A histidine stood out on the target, a PadR family transcriptional regulator from an unclassified Streptomyces, where it lay with a second histidine and a tyrosine beside a long, leucine-rich helical surface. The starting design was an 80-residue minibinder. Every structure here was computed, and every verdict on binding was a prediction drawn from the modelled interface, with nothing measured.

Target sequence: MPGFQRGAVRLHILRHAAEKEIHGAWMTEELARHGYQISPGTLYPTLHRLETDGLLVSEQRVVDGRTRRVCKVTKARKQALTEDRRALKELAREVLGDDAP

Starting binder sequence: SNEQEKQEAEQIDLVLGILMAIHQYNQLYKKNGFVSKKDLKAIIKAIAARVKILRKFESEDAKFGEGLFKAFLKKVKRNQ

Modelled complex:
């Protein structure tokens, strides 16, 4: 996965998971709305890495009669607006190079 | 306060949206060697709408978003 797409997908996942519990199918649809077609083979390892990094936690729950693995941000991630801004600056350099503000 | 955090999160989301639109332009340009007038117009409109909202905050995030738009337009001018 290209570097910008990886960073944008990570931040997008974290921003939505900070607002509510999410699961993979929902996130696939949400990313597609933003023009990112992401496969399960890319999405689920990304979620796993975020969990390993301590930014998400996951658990199995019954949602609408189905067992799904739901994710939410950790308390530390939920409060990390400064890290979000740093990530935005890194993404800006990815897409604009030295012309980034 | 919780309201301030929500406003800051909104600004971060708006900036991310601008960056995603710029990335979309880059992907089209890389793939095709150009970006159609229709696609360019849609991308510029998406960025401008977000900048318009951001300007209301009069914040460092808003200044950053405006800077992204200016740099993007310069890039488009170079490529066209």
């Amino acid at each position: 996965m290209p570097g910008f797409q990886r960073g944008a997908v990570r931040l997008h996942i974290l921003r939505h998971a900070a607002e509510k519990e999410i699961h993979g199918a929902w996130m696939t649809e949400e990313l597609a709305r933003h023009g990112y077609q992401i496969s399960p083979g890319t999405l689920y390892p990304t979620l796993h890495r975020l969990e390993t990094d301590g930014l998400l936690v996951s658990e199995q729950r019954v949602v609408d009669g189905r067992t799904r693995r739901v994710c939410k941000v950790t308390k530390a991630r939920k409060q990390a607006l400064t890290e979000d801004r740093r990530a935005l600056k890194e993404l800006a350099r990815e897409v604009l190079g030295d012309d980034a503000p | 306060s919780n309201e301030q955090e929500k406003q800051e999160a909104e600004q971060i989301d708006l900036v991310l949206g601008i960056l995603m639109a710029i990335h979309q332009y880059n992907q089209l340009y890389k793939k095709n060697g150009f970006v159609s007038k229709k696609d360019l117009k849609a991308i510029i409109k998406a960025i401008a709408a977000r900048v318009k909202i951001l300007r209301k905050f009069e914040s460092e995030d808003a200044k950053f978003g405006e800077g992204l738009f200016k740099a993007f337009l310069k890039k488009v001018k170079r490529n066209q």

The binder used its first and third helices. From the first, I12, V15, L16 and L19 gathered around target L88, while M20 and H23 lay against target Y36, near the histidines H12 and H34. From the third, F64, L68 and A71 covered the target's C-terminal stretch. Binder E8 and D61 paired with target R85, D13 with target R15, and R78 with target D99. Each mutant was compared with the baseline, the best design up to that point, and all edits were to the binder.

With L16I and H23L, the modelled interface deteriorated. In the first helix, I16 traded target H12 for R15, and L23 lost target F4, as did the unedited binder L19. Poorer coverage of that phenylalanine may have contributed, though the edits could not be separated.

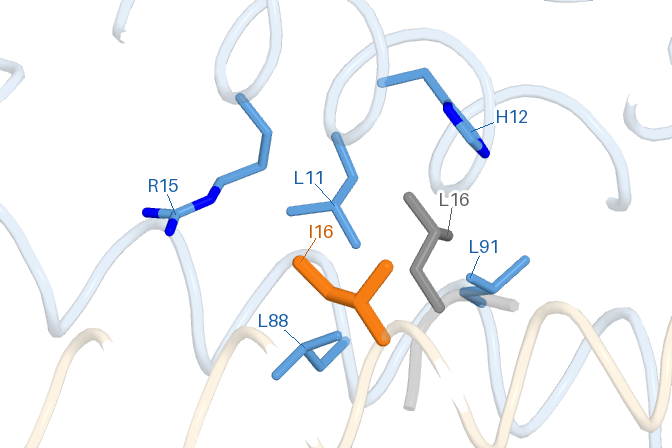
L16I near target L11, H12, R15 and L88, with the old side chain gray, the new one orange and target residues blue. Dashes in these pictures mark polar contacts in a single prediction; a bond that most other predictions lack is treated as absent in the text.

I12K, L16Y and R78N together lowered predicted affinity. K12 lost target L81 and put a positive charge near target R85, while binder E8 lost its salt bridge to that arginine. Y16 hydrogen-bonded to target H12 but left L88. N78 released target D99, which binder K74 took up. Charge repulsion and thinner hydrophobic packing were both plausible costs.

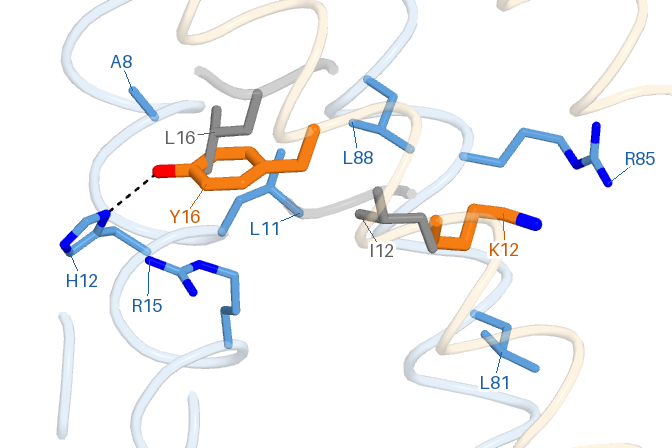
L16Y and I12K among target L11, H12, L81, R85 and L88.

The mutant carrying E8D and R78H left predicted affinity about the same. The shorter D8 still reached target L81 and R85. H78, in the third helix, made no lasting contact, suggesting that the salt bridge to target D99 was dispensable.

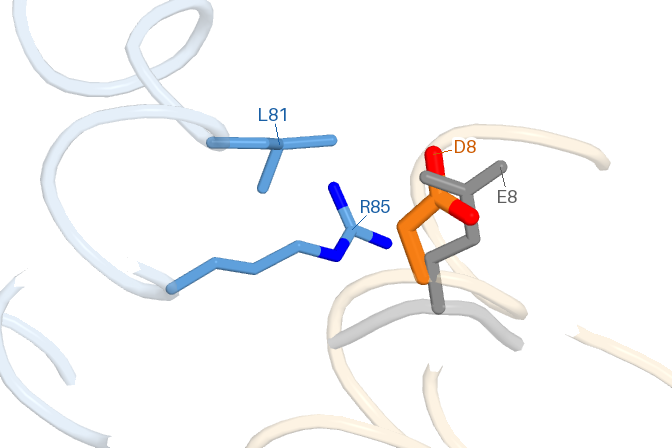
E8D beside target L81 and R85.

M20D with F64Y improved the modelled interface greatly. M20 had simply rested against target H34 and Y36, whereas D20 hydrogen-bonded to H12, H34 and Y36. A carboxylate can accept hydrogen bonds from both histidine and tyrosine, so it probably satisfied polar groups that methionine had merely covered. Y64 kept target K89 and P101 but lost L88, making it the less likely source of the gain. Both edits entered the baseline.

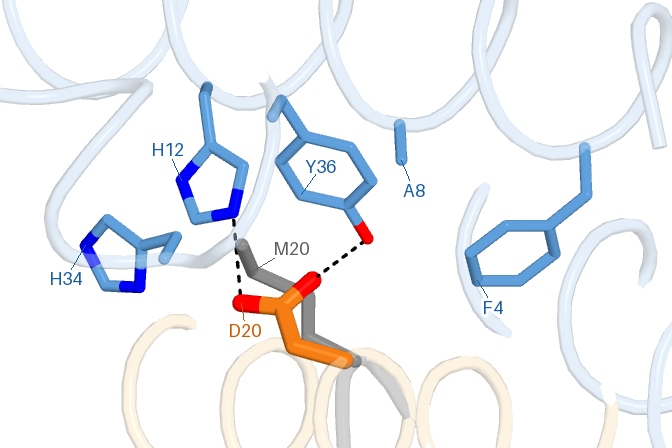
M20D among target H12, H34 and Y36.

Predicted affinity fell sharply with D20M, Y29F and F34H. Restoring methionine removed the hydrogen bonds to target H12, H34 and Y36. Binder positions 29 and 34 had no steady hold on the target before or after, and Y64 was still present, so the result pointed to the aspartate, although effects on the binder's fold remained possible.

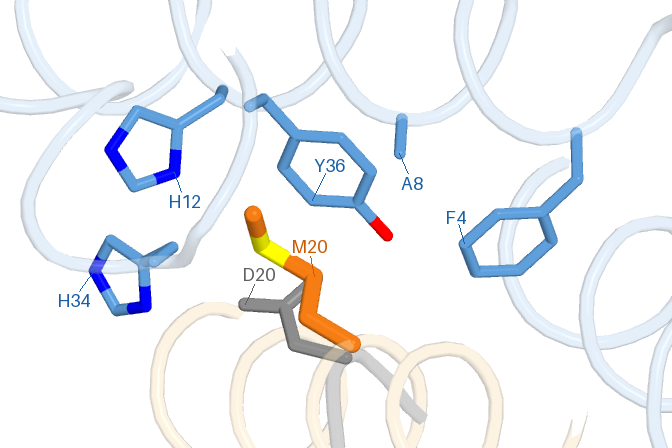
D20M facing target H12, H34 and Y36.

D20Y and D61N were expected to hurt considerably. Y20 spread across target F4, A8, H34 and Y36 but hydrogen-bonded only to H12. In the third helix, neutral N61 let go of target R85, and binder I12 slipped from L81 and R85. The ring's broader coverage apparently could not repay these losses.

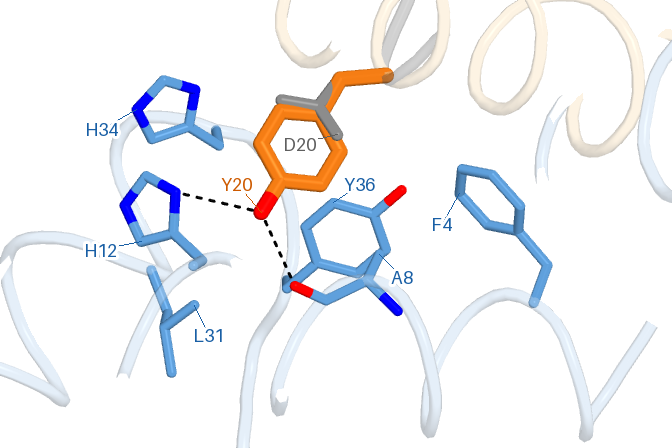
D20Y with target F4, A8, H12, H34 and Y36.

E8G, L19F and Y64E made the modelled interface deteriorate. F19 added target L91 and V95 to the leucine's partners, but G8 gave up the salt bridge to target R85, and E64 left K89 and P101, only grazing the nonpolar L88 and A92. Binder L68, A71 and K75 also lost contacts, suggesting that the third helix had loosened.

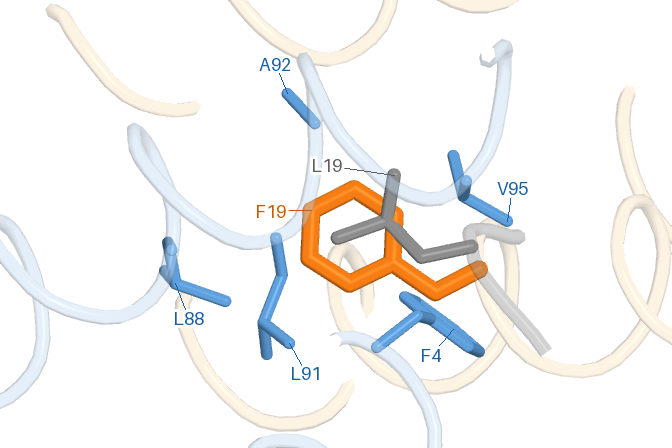
L19F against target F4, L88, L91, A92 and V95.

For N2T, D20V and K75M, the predicted loss of affinity was large. V20 touched target F4 and Y36, but its side chain could form no hydrogen bonds. M75 exchanged a hydrogen bond to the backbone of target V95 for contact with L96, and position 2 stayed off the interface. Removing the aspartate was again the likeliest cause.

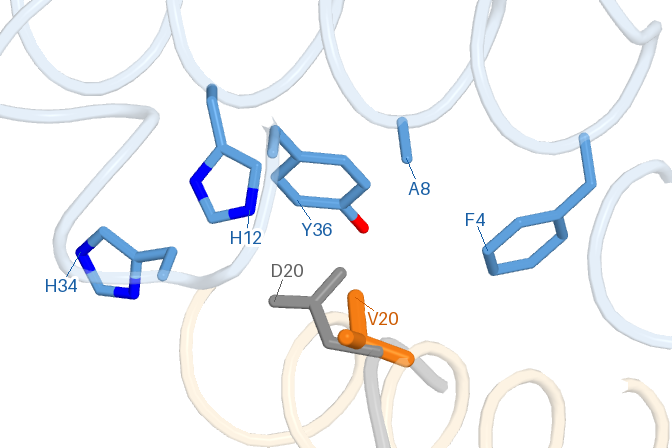
D20V near target F4, H12, H34 and Y36.

The modelled interface deteriorated markedly under L16M, D20N and Y64F. M16 and F64 kept their predecessors' partners. N20, almost the same shape as aspartate, still hydrogen-bonded to target H12 and Y36 but lost H34. This suggested that polarity alone was insufficient and that the site preferred a charged group with both oxygens free to accept hydrogen bonds.

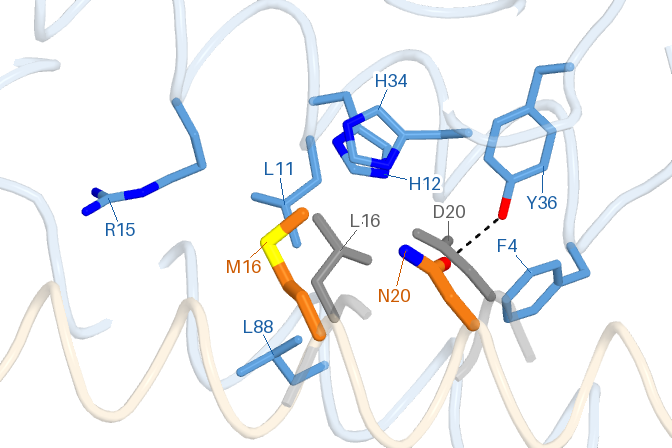
D20N and L16M with target L11, H12, H34, Y36 and L88.

Q4E and H23Y were expected neither to help nor to hurt. Binder position 4 remained out of steady contact. Y23 kept target F4 and Y36 and extended to V95, so the larger ring fitted without evident benefit.

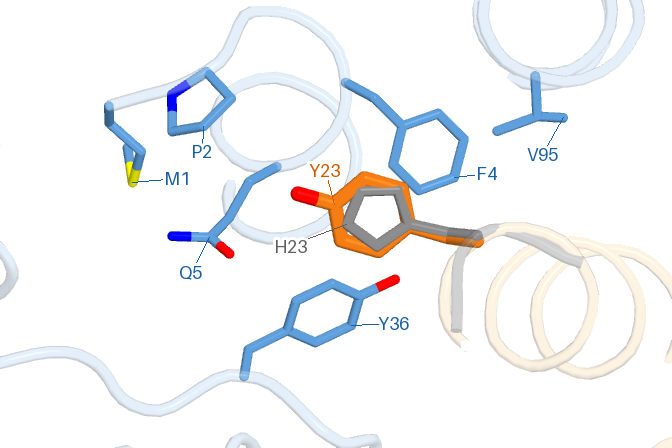
H23Y beside target F4, Y36 and V95.

After I12A and L19N, predicted affinity dropped steeply, and the binder could no longer be placed reliably. I12 had lain against target L81, D84, R85 and L88, and L19 against F4, L88 and A92. Shrinking one and making the other polar presumably stripped away much of the hydrophobic core of the interface.

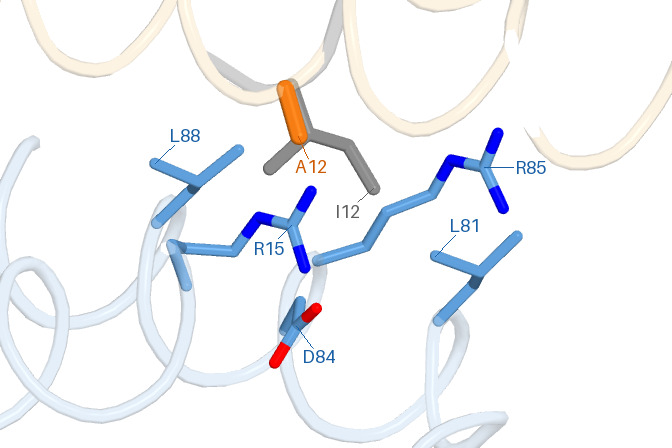
I12A, overlaid on the baseline's pose, near target L81, D84, R85 and L88.

L16W with R78K was expected to hurt badly. K78 preserved the salt bridge to target D99. W16 kept the leucine's partners and reached target Y36, but binder D20 lost its hydrogen bonds to H12 and H34, and binder L19 lost F4. The bulky indole seemed to have disturbed the polar site one helical turn away.

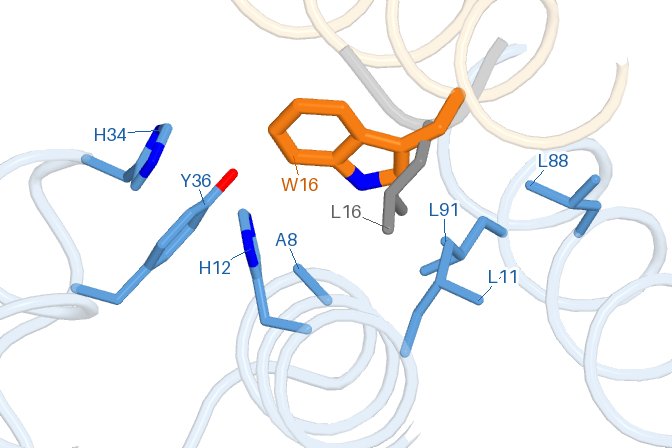
L16W among target L11, H12, Y36 and L88.

I12K, V15R and L19D caused a large decrease in predicted affinity and left the binding position uncertain. All the original side chains had touched target L88. Burying charges against a leucine is costly, which probably explained the result, though there were no trustworthy new contacts to inspect.

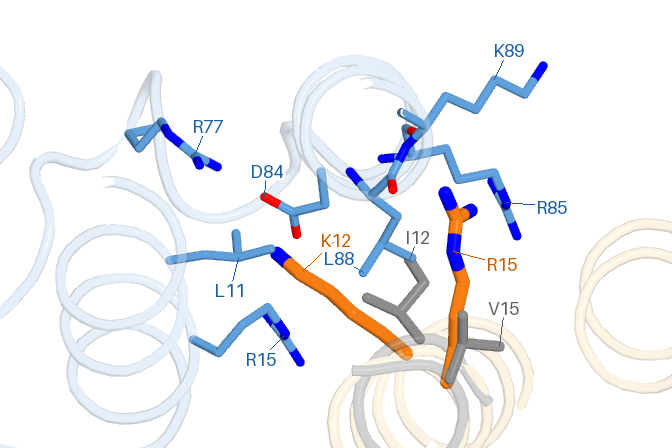
I12K and V15R, overlaid on the baseline's pose, around target D84, R85 and L88.

The modelled interface held roughly steady with D13K, L68V and R78H. D13 had paired with target R15, and K13 paired with the nearby E19 instead, so this part of the first helix appeared to accept either charge. V68 still reached target P101, and H78 again gave up D99.

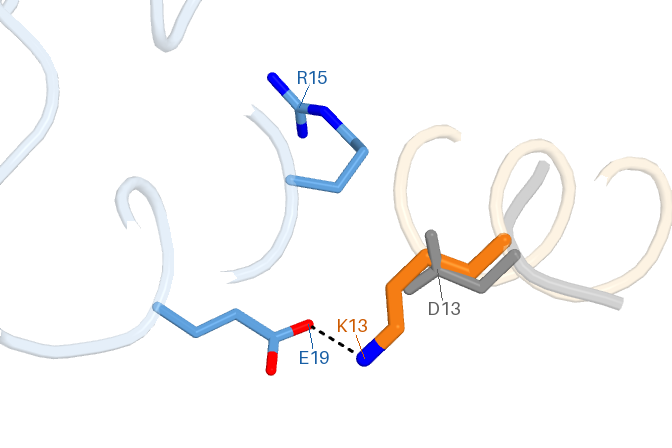
D13K beside target R15 and E19.

A9E combined with I12M decreased predicted affinity. Where A9 had only brushed the target, E9 formed a salt bridge and a backbone hydrogen bond with R15. M12 kept all the isoleucine's partners and also reached R15. These added contacts did not explain the decline.

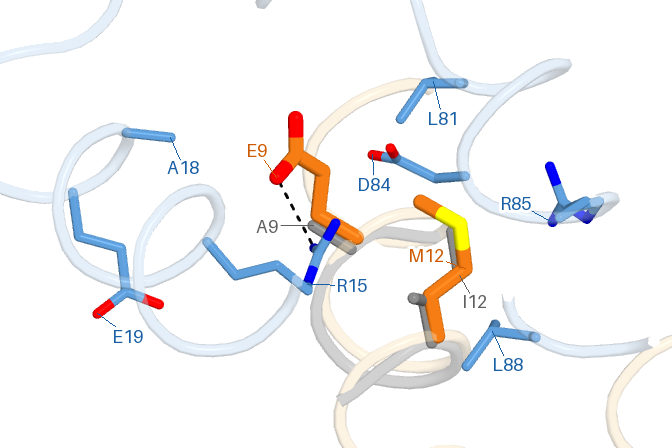
I12M and A9E near target R15, L81, R85 and L88.

With L16K and D61E came a severe deterioration of the modelled interface. K16 left target H12 and L88, turned toward A8 and hydrogen-bonded to Y36, while binder D20 lost its bond to H12. E61 kept the salt bridge to target R85, but binder E8 and I12 lost that arginine. The lysine plausibly both vacated a hydrophobic spot and interfered with the aspartate.

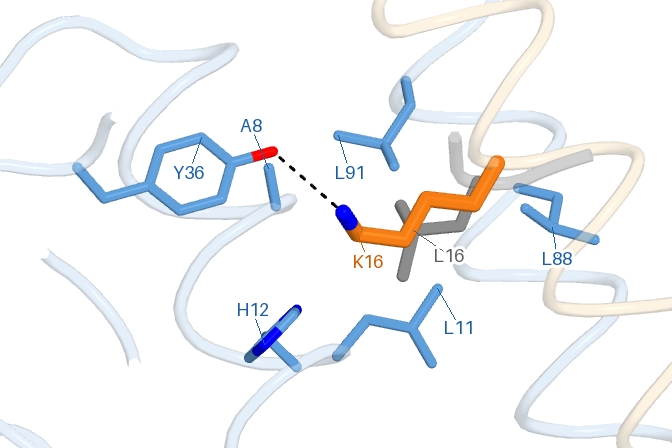
L16K with target A8, L11, H12, Y36 and L88.

E8Y, L16F and L19I reduced predicted affinity substantially. Y8 kept target L81 but could not form a salt bridge with R85. F16 added target L91, and I19 added L91 and V95, yet binder D20 lost its hydrogen bond to H12 and its packing with Y36. As with tryptophan and lysine, a change at position 16 coincided with disruption at position 20.

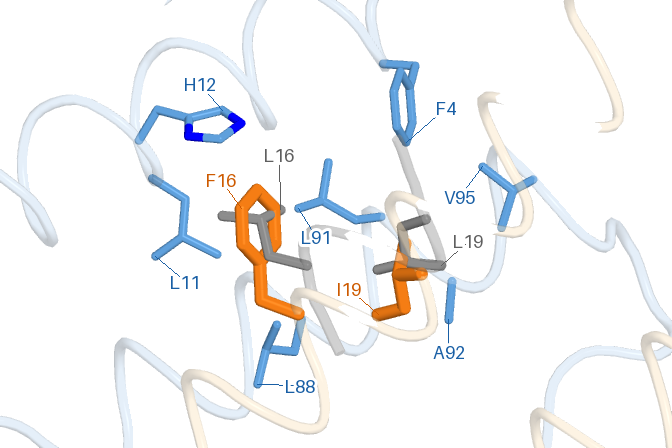
L19I and L16F against target F4, L11, H12, L88 and L91.

Y64F and R78K made little difference to predicted affinity. F64 added target L88 and A92 to K89 and P101, while K78 only skimmed D99. The tyrosine hydroxyl thus seemed unnecessary, further suggesting that D20 had driven the earlier gain.

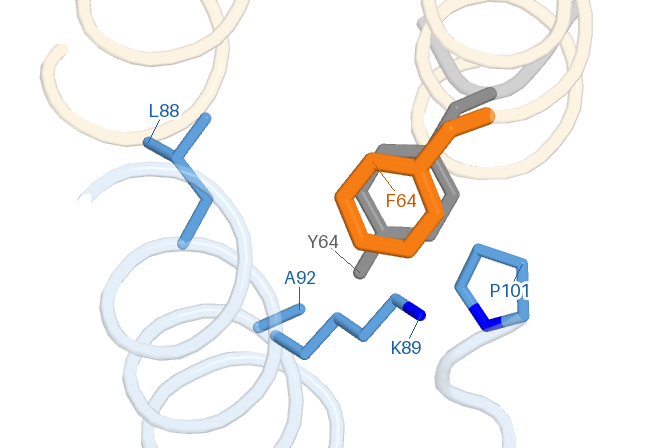
Y64F near target L88, K89, A92 and P101.

H23Y, Y64M and K75L improved the modelled interface. Y23 added target Q5 and V95 to F4 and Y36, and M64 exchanged target P101 for L88. L75 lost the hydrogen bond to the backbone of target V95 and only just reached L96, while binder K74 gained a salt bridge to D99 and binder L19 regained L91. Better nonpolar packing may have helped, but no single edit could be credited, and H23Y had earlier made no evident difference alongside Q4E. All three edits were kept.

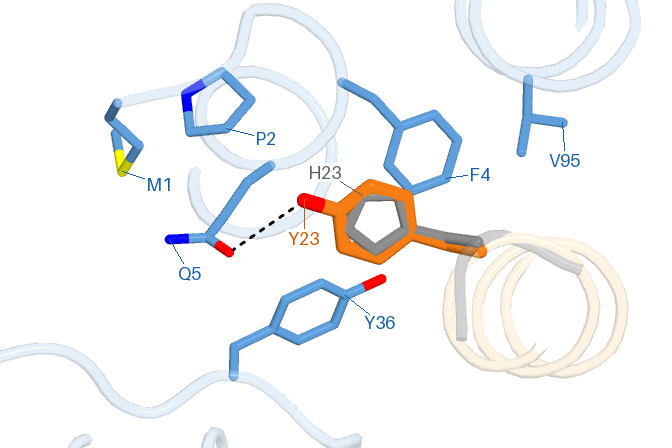
H23Y among target F4, Q5, Y36 and V95.

That mutant was the best design overall. It differed from the start by M20D, H23Y, F64M and K75L, with a confidently modelled interface and much higher predicted affinity.

Final binder sequence: SNEQEKQEAEQIDLVLGILDAIYQYNQLYKKNGFVSKKDLKAIIKAIAARVKILRKFESEDAKMGEGLFKAFLKLVKRNQ

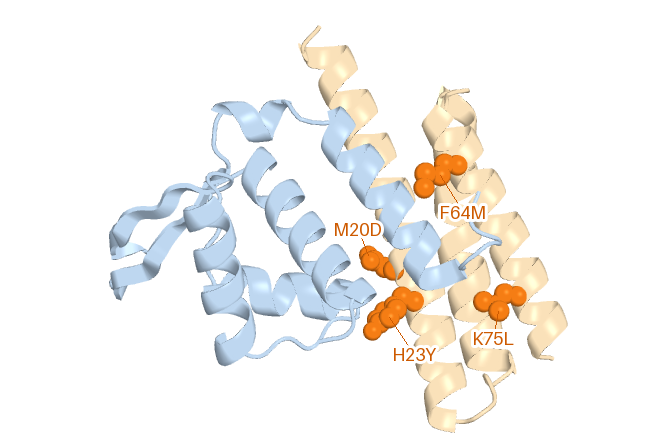
The whole final complex, with the target pale blue, the binder pale orange and side chains that differ from the start as orange spheres.

Above all, the predictions favored aspartate at binder position 20, hydrogen-bonded to target H12, H34 and Y36. Every mutant that replaced it, even with asparagine, fared far worse. They also favored a hydrophobic row of binder I12, V15, L16 and L19 around target L88. Leucine was preferred at position 16, where all alternatives appeared in poorer mutants, though always alongside other edits.

Around that core, the predictions favored keeping acids at binder positions 8 and 61 facing target R85, an aromatic ring at 23 near target F4 and Y36, and methionine or an aromatic residue at 64 by target K89. Binder positions 13 and 78 tolerated changes of charge. The changes to avoid were charged, polar or much smaller side chains in the hydrophobic row, and any bulky or basic residue at position 16 that disturbed the aspartate's hydrogen bonds.